Side-chain preferences of a nanobody directed at a Stenotrophomonas ginsengisoli integron protein

The target is the protein annotated as Integron from Stenotrophomonas ginsengisoli, or possibly one domain of it: MTCALTLLAACSSPAAAAPEAQPVWVGEQPDLDACGGLGQISGNGPQAVHAGPGNQHAVIARLQPGTPAWLCDSAGDGQWIGIVHADDPDQDCGVSVAVPTHQPYRGPCRSGWVRATAVQLLAG

The starting binder is a nanobody, numbered sequentially rather than by an antibody scheme: QVQLVESGGGSVQAGGSLRLSCAASGYTSLILYMAWFRQAPGKGDERVAVINLFSGKTNYADSVKGRFTISQDNAKNTVYLQMNSLKPEDTALYYCASLLKQRGELRPTNWGQGTQVTVSS

Computed backbone of the complex, before any changes:
Amino acid sequence: MTCALTLLAACSSPAAAAPEAQPVWVGEQPDLDACGGLGQISGNGPQAVHAGPGNQHAVIARLQPGTPAWLCDSAGDGQWIGIVHADDPDQDCGVSVAVPTHQPYRGPCRSGWVRATAVQLLAG
Amino acid sequence: QVQLVESGGGSVQAGGSLRLSCAASGYTSLILYMAWFRQAPGKGDERVAVINLFSGKTNYADSVKGRFTISQDNAKNTVYLQMNSLKPEDTALYYCASLLKQRGELRPTNWGQGTQVTVSS
């Protein structure tokens, strides 16, 4: 009963938070691929990476054109692409092979969302 | 935008073969996966084959495994469906689609208009 005055606002504060971040999903059944393919950041300058698919989500990184990125997920009728990327081009992100179930990315690399116009597919 | 044009449909007797083509043109959008779907009279759409254009990996519906083969020719921006040992139940409108993953599931982004395949007994 002691939390009624202040903790009611605190107990309801999760509903007032910023738009929920959306993890980048990888994998599918059957074991086709963890991600669709390897791409790179494109455009004339650094491209924003968001915590979720949309401008309302916080920018969590900016990537230079030419930065490699695995193209793993999509949203907004393909307007947003979920990517997995690393600073070290030799870092294995664990997505170049099949992942048995579709799941949020939890590997050693970074993930986030870019506009589809900010990436292009590399030849395999 | 992306245009997908199918060809190679027609009529064939059971046990015969056909090869469908899907040419992609005019695209600047991201294409990662291509698939063949079919719609038989009175049935919903069935995805019969899918290919990852980057890795070349494929997947097939159980109804066509061992009889159909999806393949690609990146120099021609073309995907094929080789259909062997055709059965009357393979009669359908066949159409290709480009796809992207959404939350781990492949979702179509563009569709072709389709080509009719008729298999007589």

However plausible they seem, all structures and binding effects described here are computed predictions, not measurements.

The first candidate carries L30Y in CDR1, where Leu30 only grazes the target's Ile81 and Val119. It ranks lower than the starting design, which remains the baseline. The variant cannot be placed on the target with confidence, but a tyrosine ring may be too bulky or too polar for this aliphatic patch.

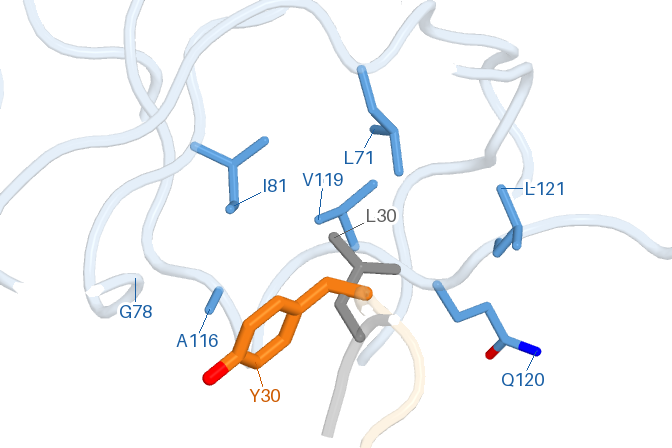
L30Y near target Leu71, Ile81 and Val119, with the old side chain in gray, the new one in orange and target residues in blue. Here and below, any dashes link polar atoms that lie close in one sampled model; only those that persist from model to model count as bonds in the text.

In CDR3, L106Y replaces a leucine that rests against the target's Glu28. This candidate also ranks lower. No reliable binding geometry emerges, so any difficulty in accommodating the larger ring is conjecture.

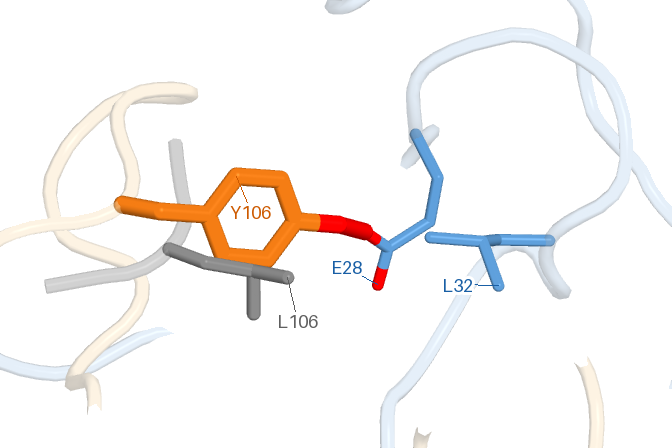
L106Y beside target Glu28 and Leu32.

The next candidate combines Y33M in CDR1 with K57T in CDR2. Tyr33 lies against target Leu32 and Gly36, while Lys57 touches target Leu32 and forms a salt bridge with Asp33. The pair ranks far lower, and its placement is uncertain. Threonine cannot supply the positive charge and methionine lacks the flat ring, so either loss could be responsible.

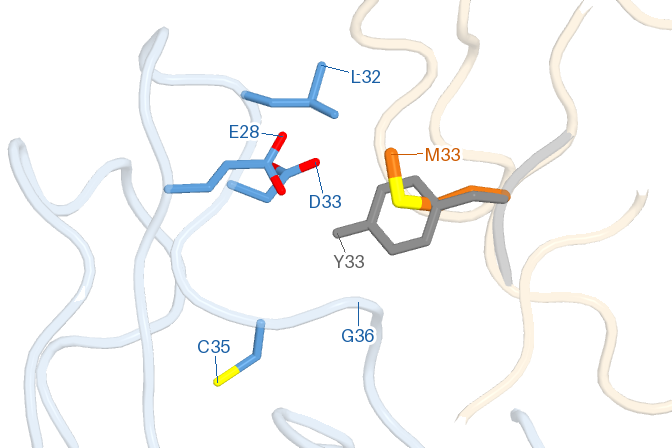
Y33M, with the variant superimposed on the earlier pose, near target Leu32, Asp33 and Gly36.

N52Y alters a CDR2 asparagine that hydrogen-bonds to the backbone of target Gly36. The result ranks far below the baseline and yields no dependable complex. A side chain this close to the target's main chain probably has little room to grow.

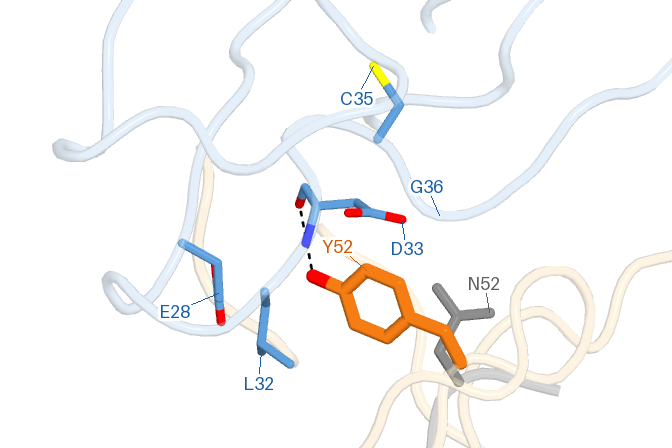
N52Y near target Leu32, Cys35 and Gly36.

With L32I, the binder's CDR1 leucine that contacts target Leu71 and Leu121 becomes its isomer. The ranking is essentially unchanged, and the mutation is not kept. Ile32 retains both partners and adds target Gly36. Elsewhere, binder Lys101 gains a hydrogen bond to the backbone of target Gly27, while binder Phe54 loses target Ala123 and Gly124. This hydrophobic surface appears to accept either branching pattern.

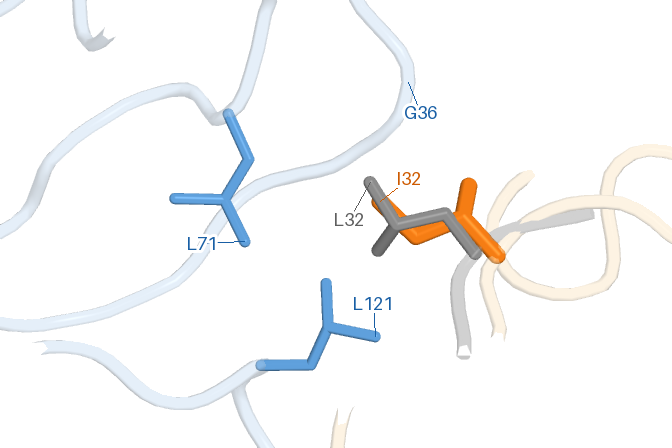
L32I against target Gly36, Leu71 and Leu121.

L32F and Y33Q together change that same leucine and the neighbouring tyrosine, which covers target Leu32 and Gly36. A far lower ranking follows, with no credible docked arrangement. Phenylalanine may crowd the target's Leu71 and Leu121, or glutamine may fail to replace the aromatic packing; the effects cannot be separated.

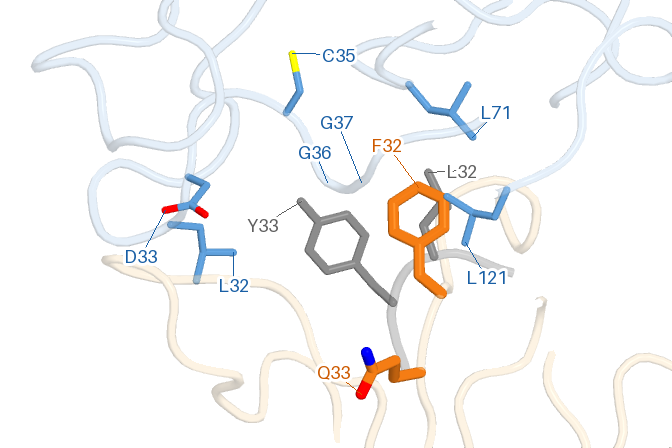
L32F and Y33Q near target Leu32, Gly36, Leu71 and Leu121.

K101N shortens a CDR3 residue and removes its charge. Lys101 forms a salt bridge with target Glu28, hydrogen-bonds to the backbone of target Asp33 and Ala34, and engages target Ser74 through its own main chain. The candidate ranks higher and becomes the baseline. Asn101 still touches Glu28 and keeps the Ser74 bonds, but trades the lysine's side-chain bonds for a hydrogen bond to the backbone of target Cys72. Binder Leu30 also settles against target Val119, while Lys57 leaves target Leu32. A short amide anchored to a strand may suit this site better than a flexible, charged chain reaching toward a loop.

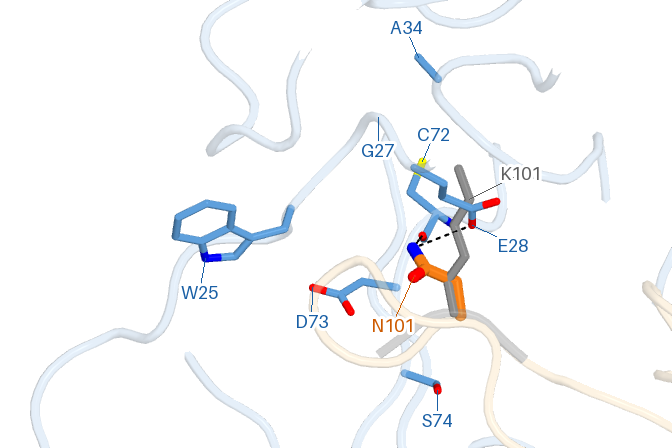
K101N among target Glu28, Ala34, Cys72 and Ser74.

On this new baseline, G104S adds a side chain to a CDR3 glycine whose backbone hydrogen-bonds to target His102. It ranks far lower, and the binding mode is unresolved. The loop may need a conformation that glycine adopts most easily, or there may be no space even for serine.

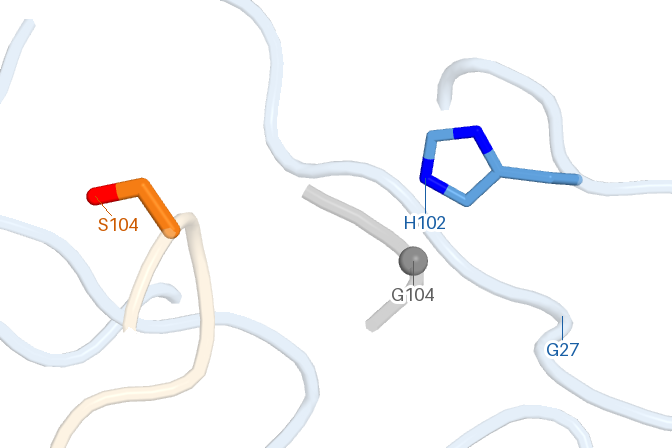
G104S, with the variant superimposed on the earlier pose, near target Gly27 and His102.

L100Q puts an amide in place of the CDR3 leucine that leans on target Ser74. The candidate ranks level with the baseline, so leucine stays. Gln100 hydrogen-bonds to Ser74, and binder Asn59 gains a bond to the backbone of target Pro30, but binder Ser29 and Leu30 lose their links to target Leu121 and Val119, respectively. These changes plausibly cancel.

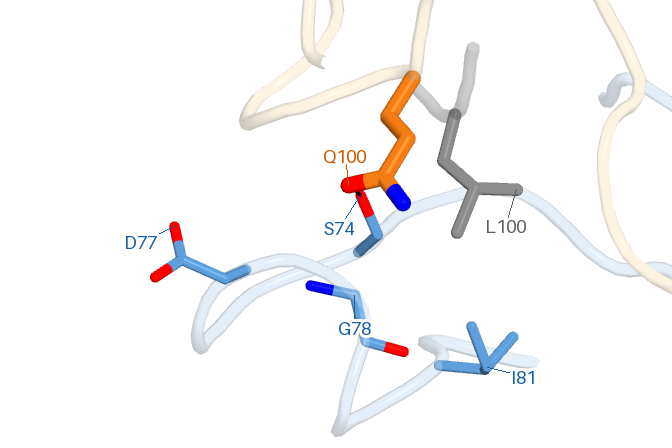
L100Q near target Ser74, Asp77 and Ile81.

F54Y adds a hydroxyl to the CDR2 ring lying over target Gly37, Leu38 and Ala123. The ranking hardly moves, and phenylalanine is retained. Tyr54 keeps those partners and extends to target Leu121 and Gly124, while binder Tyr33 picks up target Glu28. The shared aromatic ring seems to matter more than the added contacts.

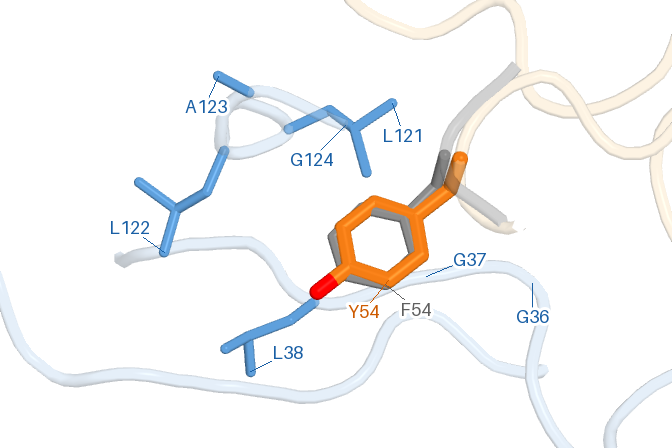
F54Y over target Gly37, Leu38, Leu121 and Ala123.

Another candidate pairs L30Y with F54I. Binder Leu30 by now sits against target Ile81, Ala116 and Val119, and Phe54 still covers target Gly37, Leu38 and Ala123. The combination ranks far lower and has no trustworthy pose. L30Y was already unfavorable in the starting design, and removing the flat ring at position 54 may compound the problem, although F54I is not tested alone.

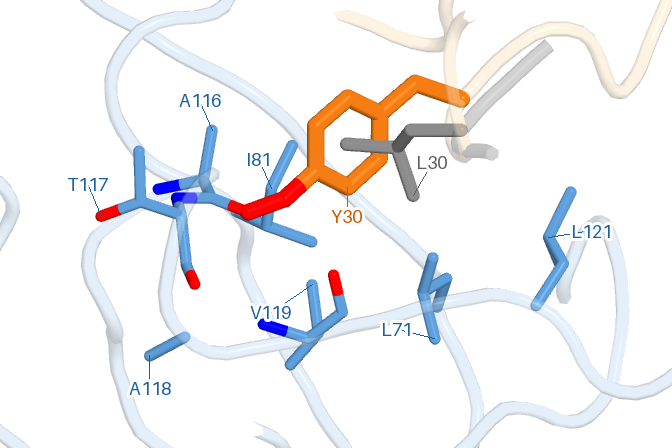
L30Y near target Ile81, Ala116 and Val119.

L32I returns alongside N101F. In the baseline, binder Leu32 touches target Gly36 and Leu121, while Asn101 contacts target Glu28 and bonds to Cys72 and Ser74. This candidate ranks lower. Ile32 preserves the leucine's contacts, and Phe101 lies against target Gly27 and Glu28 with the main-chain bonds to Ser74 intact. The Cys72 bond disappears, however, as does the backbone link between binder Ser29 and target Leu121. Since L32I alone was neutral earlier, the likelier cause is N101F, whose ring cannot replace the amide's hydrogen bond.

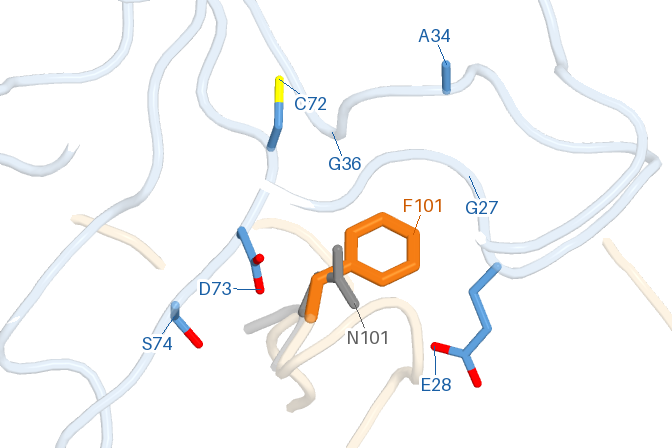
N101F among target Gly27, Glu28, Cys72 and Ser74.

N52T places threonine at the CDR2 position where asparagine bonds to the backbone of target Gly36. It ranks higher and is carried forward. Thr52 packs against Gly36 instead of bonding to it, and the surroundings adjust: binder Ser55 hydrogen-bonds to target Asp33, Lys57 regains target Leu32, and Leu106 meets target Gln29. Meanwhile, binder Leu32 loses Gly36 and Tyr33 loses a hydrogen bond to target Glu28. A compact residue may let CDR2 seat more comfortably, which would also fit the poor result with tyrosine.

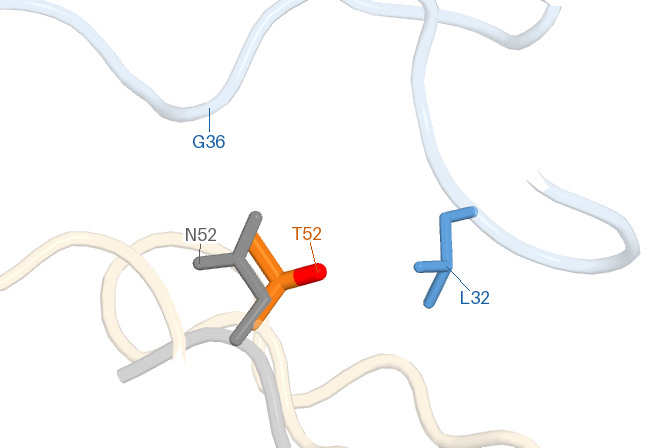
N52T beside target Leu32 and Gly36.

S29G removes the side chain of a CDR1 serine whose backbone pairs with that of target Leu121. The candidate ranks about the same and is not adopted. Gly29 makes no persistent contact, binder Leu30 loses target Ala116 and Val119, and Lys57 loses target Leu32. These interactions appear to be dispensable.

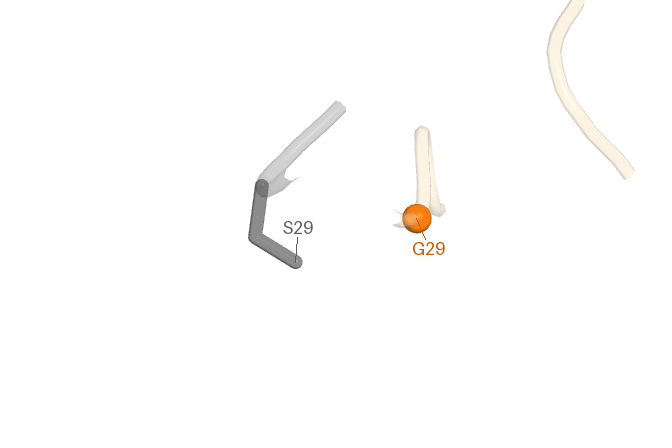
S29G, with the old binder superimposed on the new pose and no target residue close enough to be drawn.

L30F and Y33V add a ring at one CDR1 position and remove it from another. Leu30 contacts target Ile81, Ala116 and Val119, while Tyr33 rests on target Leu32 and Gly36 and hydrogen-bonds to the glycine's backbone. Together the mutations rank far lower, leaving no well-defined complex. Crowding at position 30 and lost packing and bonding at position 33 are both reasonable explanations.

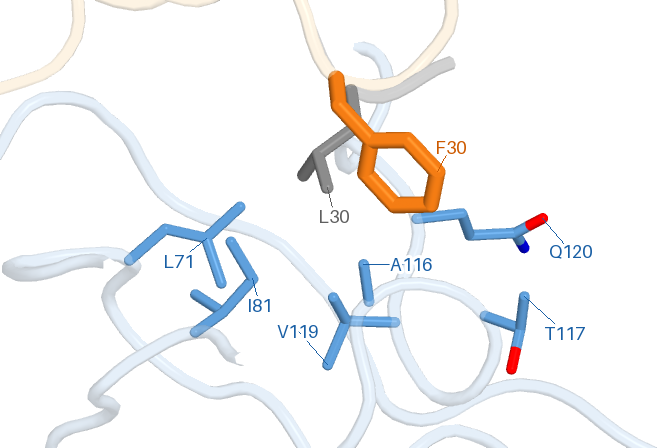
L30F near target Ile81, Ala116 and Val119.

Also in CDR1, I31M is combined with Y33K. Ile31 only brushes target Leu121, whereas Tyr33 engages target Leu32 and Gly36 as before. This candidate too ranks far lower and cannot be positioned reliably. Lysine may be a poor substitute for a ring lying on a nonpolar surface, though a contribution from Met31 cannot be excluded.

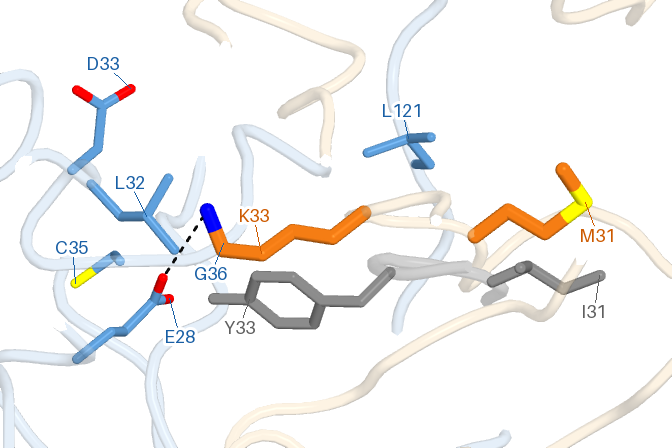
I31M and Y33K near target Leu32, Gly36 and Leu121.

S29G is then paired with S55N in CDR2. Ser29 makes the backbone bond to target Leu121, and Ser55 hydrogen-bonds to target Asp33. The candidate ranks higher, and both mutations enter the baseline. Gly29 again has no lasting contact, while Asn55 keeps the bond to Asp33. The losses seen with S29G alone recur, but binder Leu30 now reaches target Leu71, framework Arg47 bonds to target Gln29, and Asn59 touches target Leu32. Because S29G was neutral on the same baseline, the gain points to S55N, alone or in concert with the glycine. The longer amide may hold Asp33 at a spacing that favors the surrounding contacts.

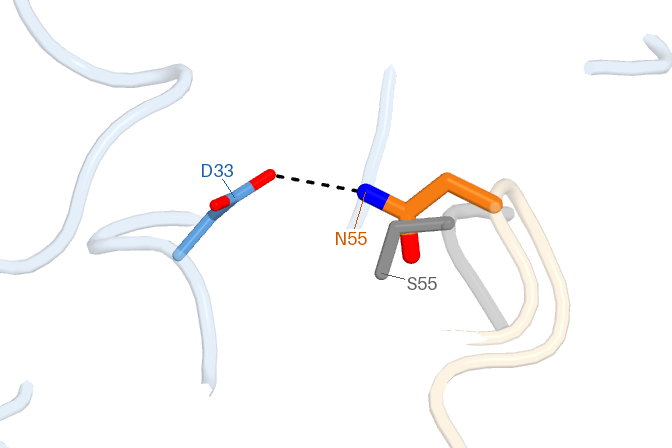
S55N beside target Asp33.

T58S removes a methyl group from a CDR2 threonine that makes only glancing contact with target Asp31 and Leu32. The ranking is effectively unchanged, and threonine stays. Ser58 is just as peripheral, which probably explains the indifference, although binder Thr52 regains packing against target Gly36 and the Gly104 backbone bonds to target Gln29.

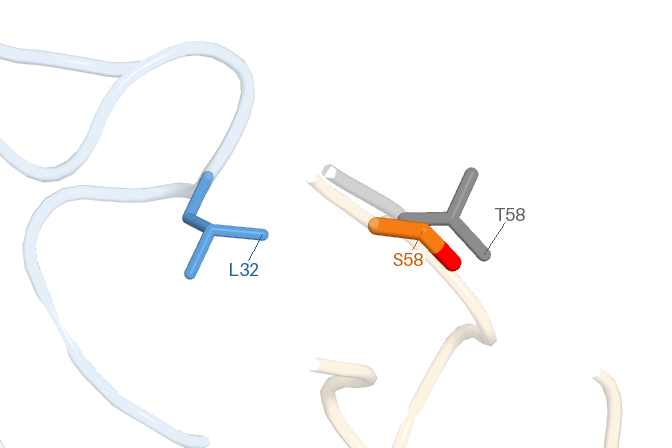
T58S near target Leu32.

The best design overall carries S29G, N52T, S55N and K101N. It ranks far higher than the starting nanobody, and its interface is predicted with moderate confidence.

Its sequence is: QVQLVESGGGSVQAGGSLRLSCAASGYTGLILYMAWFRQAPGKGDERVAVITLFNGKTNYADSVKGRFTISQDNAKNTVYLQMNSLKPEDTALYYCASLLNQRGELRPTNWGQGTQVTVSS

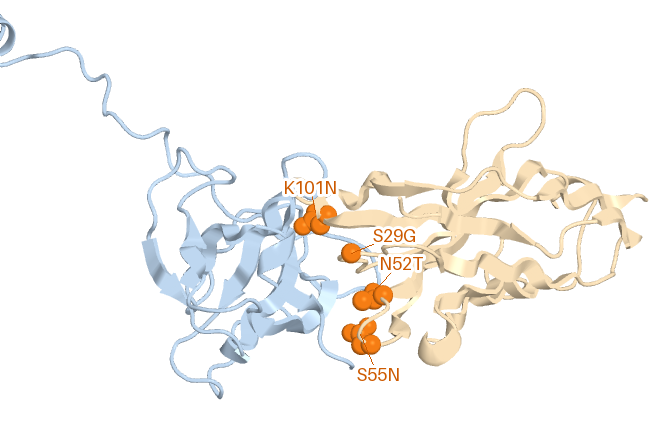
The whole final complex, with the target in pale blue, the binder in pale orange and the side chains that differ from the start as orange spheres.

Against this target, the predictions favor a hydrophobic contact surface supplied by CDR1 and CDR2. Binder Leu30 and a leucine or isoleucine at position 32 cover the target's Leu71, Ile81 and Leu121, while phenylalanine or tyrosine at position 54 lies over target Gly37, Leu38 and the C-terminal residues. Binder Tyr33 rests on target Gly36 and is best retained: every candidate replacing it ranks far lower, although each also carries another mutation.

Around this surface, predicted binding benefits from compact polar residues: threonine at binder position 52 near target Gly36, asparagine at 101 bonding to the target backbone at Trp25 and Cys72, and asparagine at 55, tested only with Gly29, joining Lys57 at target Asp33. CDR3 also holds target Asp73 and Ser74 through the main chain of Arg103 and Asn101. The predictions disfavor tyrosine at binder positions 30, 52 and 106 and serine in place of Gly104, and paired mutations cast doubt on phenylalanine at 30, 32 and 101. Positions 29, 58 and 100 tolerate the substitutions tried, but no newly introduced aromatic ring appears in a higher-ranking design.